User: The target is a PIN domain-containing protein from unclassified Betaproteobacteria, possibly one domain of a longer chain. The starting binder is a nanobody, and both chains are numbered sequentially.
Target: MPPALVLDCSVALAWYLEGESTDFTDSLLHAIPRLEIWVPTIWVLEFSNALFAAERRRRISAAERAQIVGQASLHSLNVDPHVMSLRQADEMSGQHNLTPYDAAYFELAQRRRLPLATLDAALVKAARAAKLPLLTDSSLFPEK
Starting nanobody: EVQLVESGGGLVQAGGSLRLSCVASGITVDENLLAWYRQPPGNERDWVATILFELINYADSVKGRFTVSRDNAKNTLYLQMNSLEPEDTATYYCWDQQNDIWGQGTLVTVSS

Predicted structure:
């Protein structure tokens, strides 16, 4: 079985938005064919929303957004069907000081016992505090 | 059959160093997601570090003091532990994520 991880939207966005890639994100992109990638159901909405926000800020054109969607759709992602209840979302977010969107990634990684791959500062902090296995850019998120 | 065998534990003074080894069979250390965990006396296993291909990440408590490496020819994962503190006292385990296999553990005791 291939190694498995939970992919935060922030890492995937870094593959496509100019100036966001790092050695970490490039290494992970090149490893994708050898990985089993898991995402929560909200991933699609979060990724799409980030691209529209980039378009509104004139960082990308509508044509570029469509190209990114086409390229990102080619990744074989496993969408975990679990949807947190309202109580679970509230408890996870409060306990770990996360937005409910970030809590979805954290909950998935915790429940499946998978490393969390992320560039989101709140998720990095929460994963370290909860001792959840983490894959992130060590140069951007040094110890403490 | 997948097996992981840790070694290199022992008694060390605070501020000292140790290198732990995890010899793997039935998998390859350069293709599997591997991790070091530790279990302090009377406590749960805590994550220490993860290695996946070129990607290595550490728990906050050990970053800067511990280094993961591997020797693909010997199919061995290493944990170099420097500047050891009494709170590093634990049984150290390596873990293979794909098979959910643990080694037997190796005890590290750090005395003040």
């Amino acid at each position: 079985m291939p190694p498995a991880l939970v992919l935060d939207c922030s890492v995937a966005l870094a593959w496509y938005l100019e100036g966001e890639s790092t050695d970490f994100t490039d290494s992970l992109l090149h490893a994708i064919p050898r990985l089993e990638i898991w995402v929560p159901t909200i991933w699609v909405l979060e990724f799409s929303n980030a691209l529209f926000a980039a378009e509104r800020r004139r960082r990308i054109s509508a044509a570029e957004r469509a190209q990114i969607v086409g390229q990102a759709s080619l990744h074989s992602l496993n969408v975990d069907p679990h949807v947190m209840s309202l109580r679970q979302a509230d408890e996870m977010s409060g306990q770990h000081n996360l937005t409910p969107y970030d809590a979805a990634y954290f909950e998935l990684a915790q429940r499946r016992r998978l490393p969390l791959a992320t560039l989101d500062a709140a998720l990095v902090k929460a994963a370290r505090a909860a001792k959840l296995p983490l894959l992130t850019d060590s140069s951007l998120f040094p110890e403490k | 059959e997948v097996q992981l065998v840790e070694s290199g534990g022992g008694l060390v003074q605070a501020g000292g160093s140790l290198r732990l080894s995890c010899v793997a069979s039935g998998i390859t250390v350069d293709e599997n997601l591997l991790a070091w965990y530790r279990q302090p006396p009377g406590n749960e296993r805590d994550w220490v570090a993860t290695i996946l291909f070129e990607l290595i990440n550490y728990a906050d408590s050990v970053k800067g003091r511990f280094t993961v490496s591997r020797d693909n020819a010997k199919n061995t994962l290493y944990l170099q532990m420097n500047s050891l503190e009494p709170e590093d006292t634990a049984t150290y385990y390596c873990w293979d994520q794909q098979n959910d296999i643990w080694g037997q553990g190796t005890l590290v005791t750090v005395s003040s």
Where does the nanobody sit?

Reply: PIN domains are often nucleases. The modelled site combines the target's first few residues, a helical patch around F24, S27, L28, A31 and R34, and loop residues R113, P115 and K131 to E143. In the starting pose, binder CDR1 residue L33 touches P115. In CDR2, L52 and F53 cover P3, A31, R34 and L35, L55 meets F24, and N57 reaches L134 to T136. In CDR3, Q97 and Q98 face P2 to A4, while D100 forms a salt bridge with R113. Framework D46 and D60 pair with K131 and R128. Everything here about structure and binding is calculated, and none of it has been measured at the bench.

User: Take the starting nanobody as the template. What does the L33F/L52M mutant do, with one substitution in CDR1 and one in CDR2?

Reply: Predicted binding is reduced, so the template stays. L33 rests against P115, and L52 against P3 and L35. The model finds no dependable position for F33 or M52, so their new contacts are unknown. Both substitutions swap one hydrophobic side chain for another, so a change of shape is a likelier cause than polarity. The pair cannot be separated here.

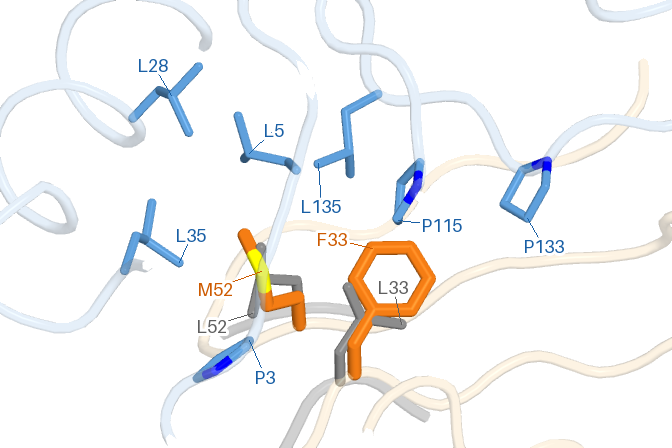
Close-up of L33F and L52M, with old side chains gray, new ones orange, and target residues including P3, L35 and P115 blue. Each close-up shows one of several predicted models, with close polar atoms joined by dashes; the description keeps to bonds found in a majority of the models.

User: What about L55E/Q97W, which changes CDR2 near F24 and CDR3 near A4?

Reply: This mutant scores below the template, which is kept. L55 offers a greasy surface to F24, and the Q97 side chain hydrogen-bonds to the backbone of A4. Neither replacement is placed reliably. One inference is that E55 sets a negative charge beside hydrophobic F24, although the bulky W97 could be equally responsible.

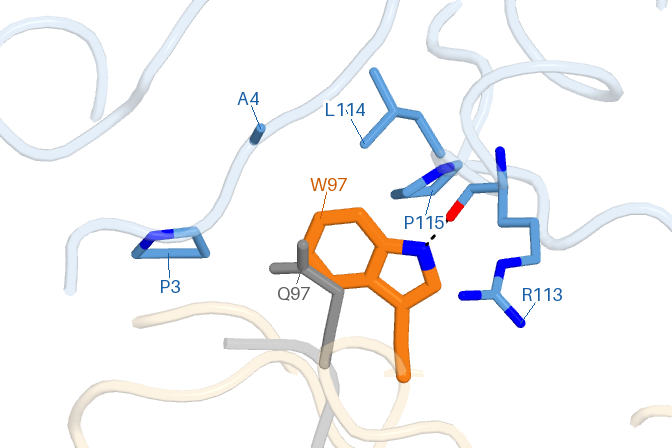
Close-up of Q97W, with target residues including P3, A4, R113 and P115.

User: And Q97M/Q98V, two neighbouring substitutions in CDR3?

Reply: The calculation disfavors it, and the template is unchanged. Q97 holds the A4 backbone through its side chain, while Q98 lies against P2 and P3. The prediction gives no trustworthy contacts for M97 or V98. V98 is smaller than Q98, so it may cover the two prolines less well, but the double mutant does not show which change matters.

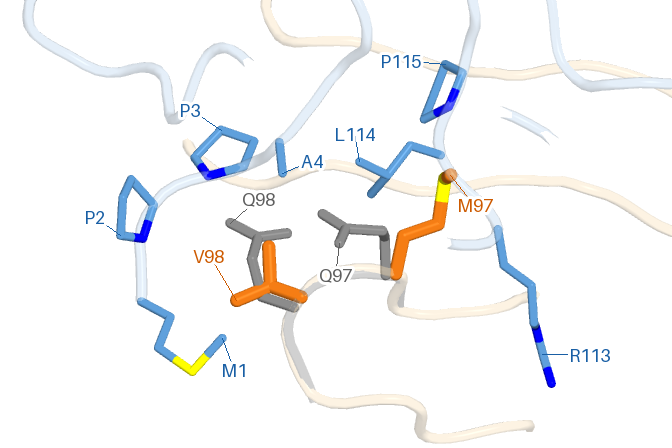
Close-up of Q98V and Q97M laid onto the template's pose, with target residues including P2, P3 and A4.

User: Consider E31V/F53P. E31 is in CDR1 at the edge of P3, and F53 is in CDR2.

Reply: It is less likely to bind, by the model, so neither substitution is carried forward. E31 has only a marginal contact to lose. F53 has more at stake, because its ring covers A31, R34 and L35. P53 has much less surface to offer there, which may explain the drop, though the new pose is too uncertain to confirm it.

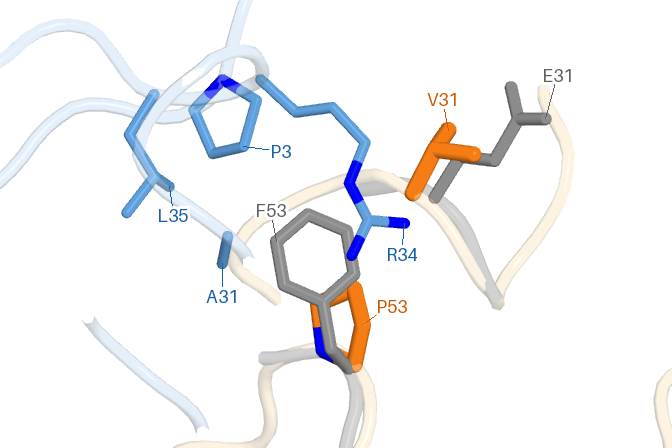
Close-up of F53P and E31V laid onto the template's pose, with target residues P3, A31, R34 and L35.

User: Does F53L/L55F, which in effect swaps the two CDR2 side chains, change the picture?

Reply: The mutant comes out behind in the prediction, and the template remains. F53 sits over A31, R34 and L35, and L55 meets F24. The swap keeps the total hydrophobic character but puts the larger group at 55 and the smaller at 53. A mismatch in size is a reasonable inference, but neither new side chain has a settled position.

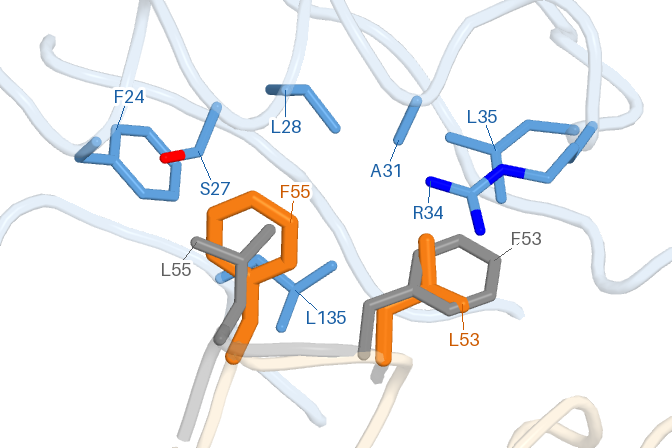
Close-up of L55F and F53L, with target residues including F24, A31, R34 and L35.

User: How does L55Y/W95Y fare, with Y55 near F24 and Y95 in CDR3 near R113?

Reply: Predicted binding is reduced again, and the template stands. L55 makes a compact hydrophobic contact with F24, whereas W95 only grazes R113. Y55 is bulkier and adds a polar hydroxyl, which may suit the F24 patch poorly. The model cannot place either tyrosine with confidence, so a contribution from W95Y remains possible.

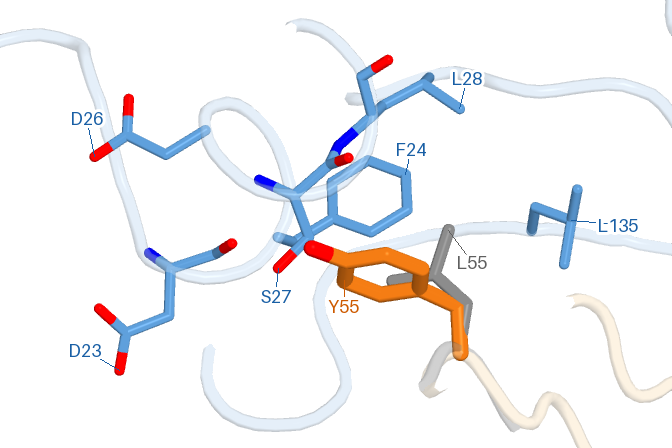
Close-up of L55Y laid onto the template's pose, with target residues including F24, S27 and L28.

User: Next, F53L/L55I/N57R, three substitutions along CDR2?

Reply: The triple mutant scores below the template, and none of its changes is kept. F53 covers A31, R34 and L35, and L55 touches F24. N57 lies against L134 and L135, and its side chain hydrogen-bonds to the T136 backbone. R57 is much longer and positively charged, so it may not fit where N57 does. No reliable pose emerges, and L53 or I55 could also contribute.

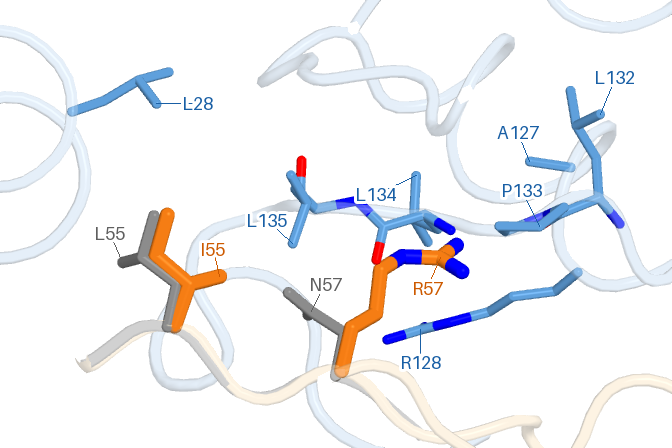
Close-up of N57R and L55I laid onto the template's pose, with target residues including R128, L134 and L135.

User: What of L34N/N57D/Q97L, which spans all three CDRs?

Reply: By the model, this mutant is less likely to bind, leaving the template as it was. L34 has no lasting target contact, N57 touches L134, L135 and the T136 backbone, and Q97 bonds to the A4 backbone. In this pose, a negative charge at 57 may sit badly against the two leucines. The new contacts are unresolved, so that remains a guess about one change of three.

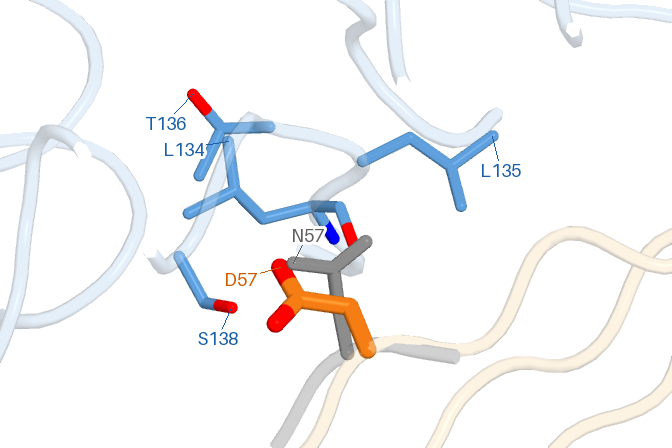
Close-up of N57D, with target residues L134, L135, T136 and S138.

User: Try N57T/Q97G, with a compact polar residue in CDR2 and no side chain at 97.

Reply: Predicted binding is improved, and this mutant becomes the template. The T57 side chain hydrogen-bonds to the backbones of both L134 and T136 and still rests against L134. G97 gives up the bond to A4. Elsewhere, T50 gains a side-chain bond to the L134 backbone, and T50 and L52 both reach L135. The added polar contacts may outweigh the lost one, but the two substitutions are not tested apart.

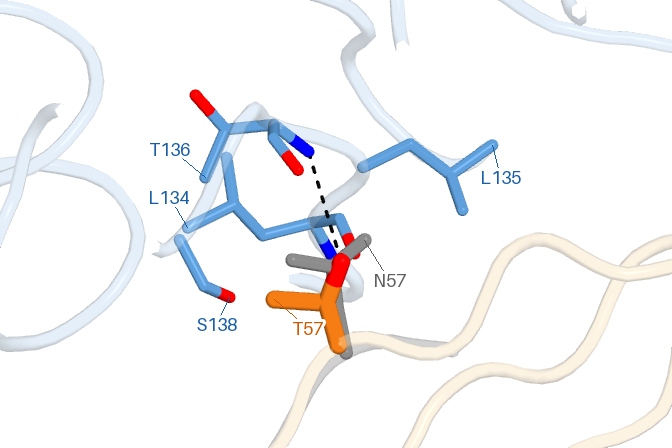
Close-up of N57T, with target residues L134, L135, T136 and S138.

User: On that new template, what does L33F/L55I/T57D do?

Reply: The calculation favors it, so all three substitutions are carried forward. F33 keeps the contact with P115, and I55 keeps those L55 has with F24, S27 and L28. The larger change is at 57: T57 bonds to the L134 and T136 backbones, while D57 bonds to both the backbone and side chain of S138. The pose shifts as well. D60 gains a bond to the E143 backbone, while W47 loses K131 and L134, and T50 loses its bond to L134. D57 may help because its negative charge suits a hydrogen bond with serine, but the credit is shared.

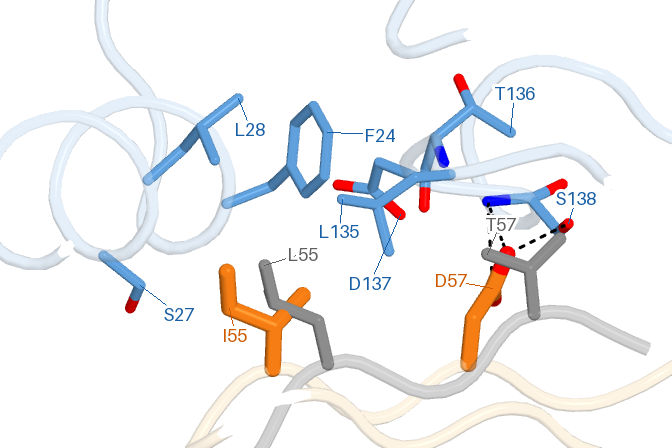
Close-up of L55I and T57D, with target residues including F24, L28 and S138.

User: From here, how about E31W/D57Q?

Reply: It scores far below the template, which is retained. E31 contributes little more than a brush with P3, whereas D57 holds S138 through two hydrogen bonds. Q57 is longer and has no charge, so it may not reproduce that pairing. Neither new residue is confidently placed, and the large W31 cannot be ruled out as a cause.

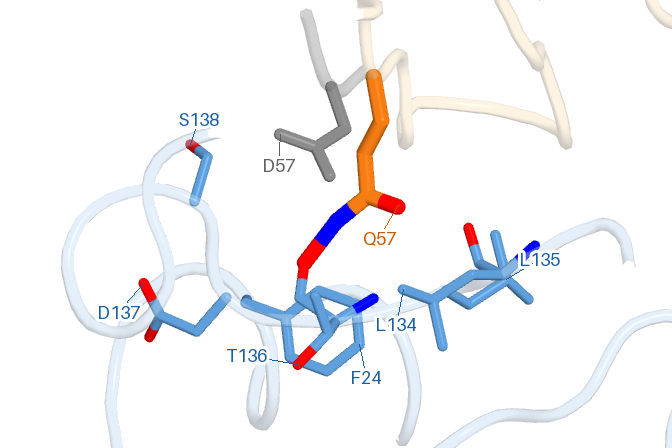
Close-up of D57Q, with target residues including L134, T136 and S138.

User: And D57Y/Q98E, in CDR2 and CDR3?

Reply: Predicted binding is greatly reduced, and the template is kept. D57 is bonded to S138, and Q98 lies against P3. Y57 replaces a small charged group with a bulky neutral one, a plausible reason for losing the S138 contacts. E98 also brings a charge to P3, and without a dependable pose the two effects cannot be told apart.

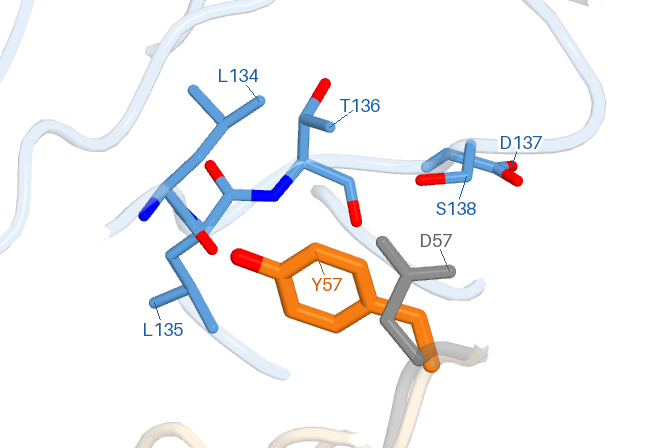
Close-up of D57Y laid onto the template's pose, with target residues including L135, T136 and S138.

User: What happens with L52I/F53A/D100G?

Reply: The mutant comes out far behind in the prediction, so the template holds. L52 touches P3 and L35, F53 covers P3, A31, R34 and L35, and D100 forms a salt bridge with R113. A53 and G100 have too little side chain to replace what they remove, which may account for much of the loss. The model settles on no clear arrangement, and the share due to I52 is unknown.

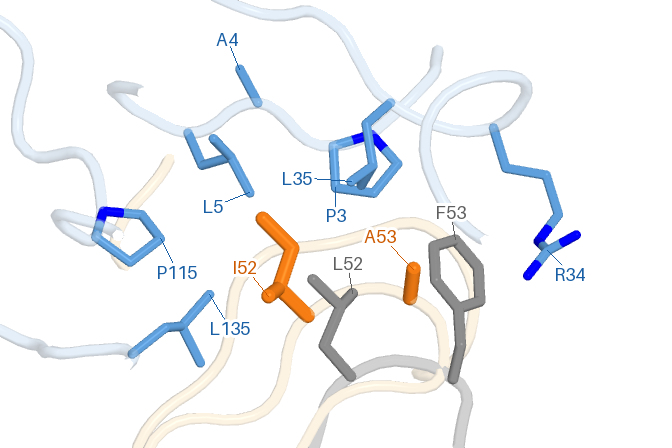
Close-up of L52I and F53A, with target residues including P3, R34 and L35.

User: Now L52P/Q98T, where both original residues touch P3?

Reply: This one is strongly disfavored by the calculation, and nothing is carried forward. L52 rests against P3 and L35, while Q98 approaches P3 from CDR3. Both replacements are smaller, so P3 may be left less well covered. Their positions are not predicted reliably, and P52 could also alter the loop itself.

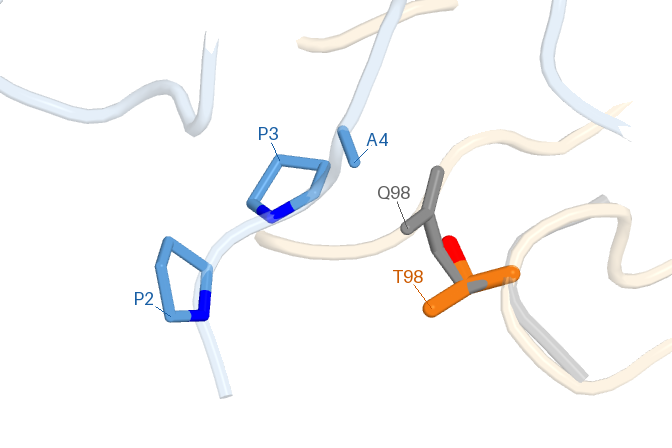
Close-up of Q98T laid onto the template's pose, with target residues P2, P3 and A4.

User: Would F33I/F53I/Q98M behave differently?

Reply: By the model, it is much less likely to bind than the template, which stays in place. F33 touches P115, F53 spans P3, A31, R34 and L35, and Q98 meets P3. The mutant stays hydrophobic at 33 and 53 but loses two aromatic rings, whose broad surfaces may matter here. M98 changes too, and the new contacts are not resolved.

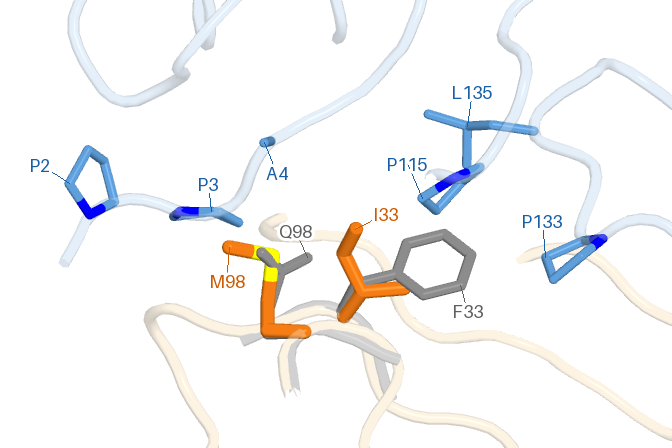
Close-up of Q98M and F33I laid onto the template's pose, with target residues including P3, P115 and L135.

User: Consider G97N/D100W, both in CDR3.

Reply: The mutant scores above the template and replaces it. G97 hardly reaches R113, while N97 rests against P115. D100 loses its salt bridge with R113, but W100 lies against the same arginine. D60 also gains contact with E143. An aromatic surface can pair well with a positively charged arginine, which may compensate for the lost charge pair. N97 may contribute as well.

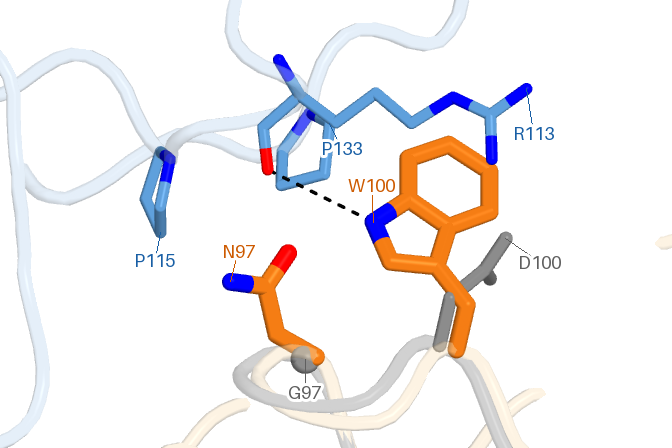
Close-up of G97N and D100W, with target residues R113, P115 and P133.

User: With that as the template, what does L52M/I56T do in CDR2?

Reply: Predicted binding falls sharply, and the template is unchanged. The contacts do not explain why. M52 keeps P3 and adds L35, N97 gains a side-chain bond to the R113 backbone, and residue 56 has no lasting contact before or after. A flexible methionine may be a poorer fit than leucine, but nothing in the interface shows it.

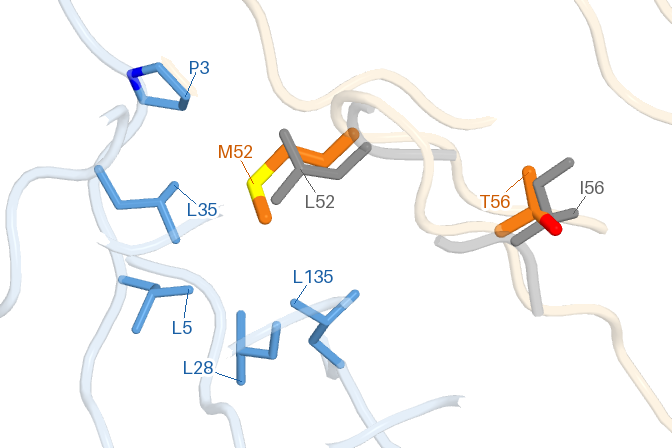
Close-up of L52M and I56T, with target residues including P3, L35 and L135.

User: And F33L/I55T/D57N?

Reply: It ranks far below the template, which is retained. F33 touches P115 and L135, I55 packs among F24, S27, L28 and L135, and D57 bonds to S138. N57 is close to D57 in size but lacks its charge, so a weaker pairing with S138 is a fair inference. T55 is also more polar than I55, and no trustworthy pose separates the three changes.

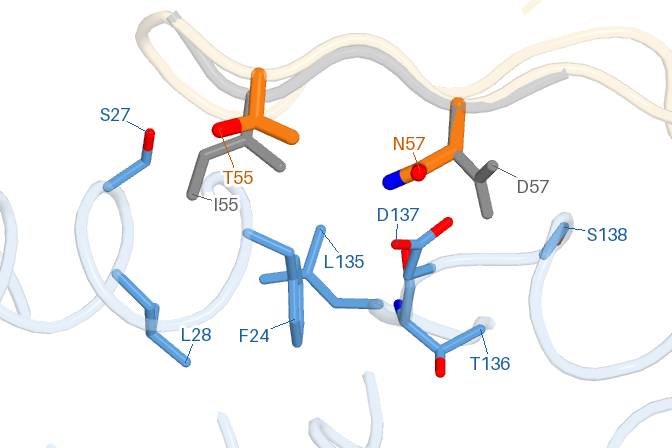
Close-up of D57N and I55T laid onto the template's pose, with target residues including F24, L28 and S138.

User: Which design stands as the best, and how does it compare with the start?

Reply: The G97N/D100W mutant does. Relative to the start it carries L33F, L55I, N57D, Q97N and D100W, and its predicted binding is far better.
Best design: EVQLVESGGGLVQAGGSLRLSCVASGITVDENFLAWYRQPPGNERDWVATILFEIIDYADSVKGRFTVSRDNAKNTLYLQMNSLEPEDTATYYCWDNQNWIWGQGTLVTVSS

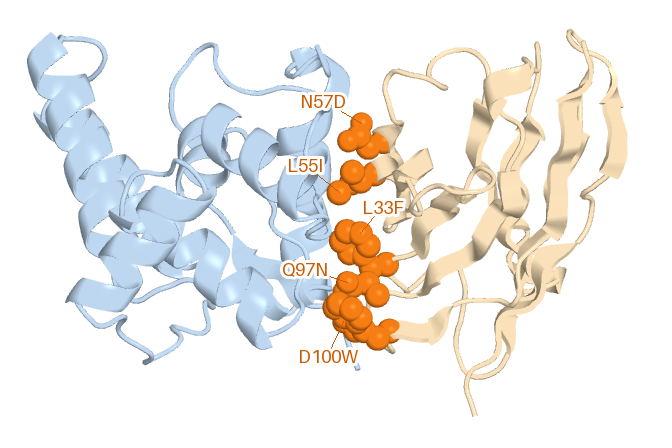
The whole complex, with the target pale blue, the binder pale orange, and side chains that differ from the start shown as orange spheres.

User: What does this target want from a binder?

Reply: The predictions favor a broad hydrophobic CDR2 surface with well-placed polar contacts around it. At 53, they favor keeping phenylalanine over P3, A31, R34 and L35; every mutant with proline, leucine, alanine or isoleucine there ranks lower. At 52, leucine is favored over methionine, isoleucine and proline. At 55, a compact hydrophobic residue suits F24, S27 and L28, and mutants with glutamate, threonine, phenylalanine or tyrosine do worse.

At 57, aspartate facing S138 is favored in the final pose, while asparagine, glutamine and tyrosine accompany large losses. Context matters, because N57D appears in a weaker mutant when made on the starting pose. F33 and I55 likewise appear in both weaker and stronger mutants.

In CDR3, Q98 against P3 is best left alone. Position 97 does better with glycine, then asparagine, than with tryptophan, methionine or leucine. At 100, tryptophan against R113 is favored, while the mutant with glycine there falls far behind. In the framework, E44 pairs with K131 and D60 bonds to the E143 backbone, so both are worth keeping, though neither is tested by substitution.

The things to avoid are charge beside F24, lost surface at 53, and bulk at 57. Since every mutant combines substitutions, these are leanings for each position, not isolated effects.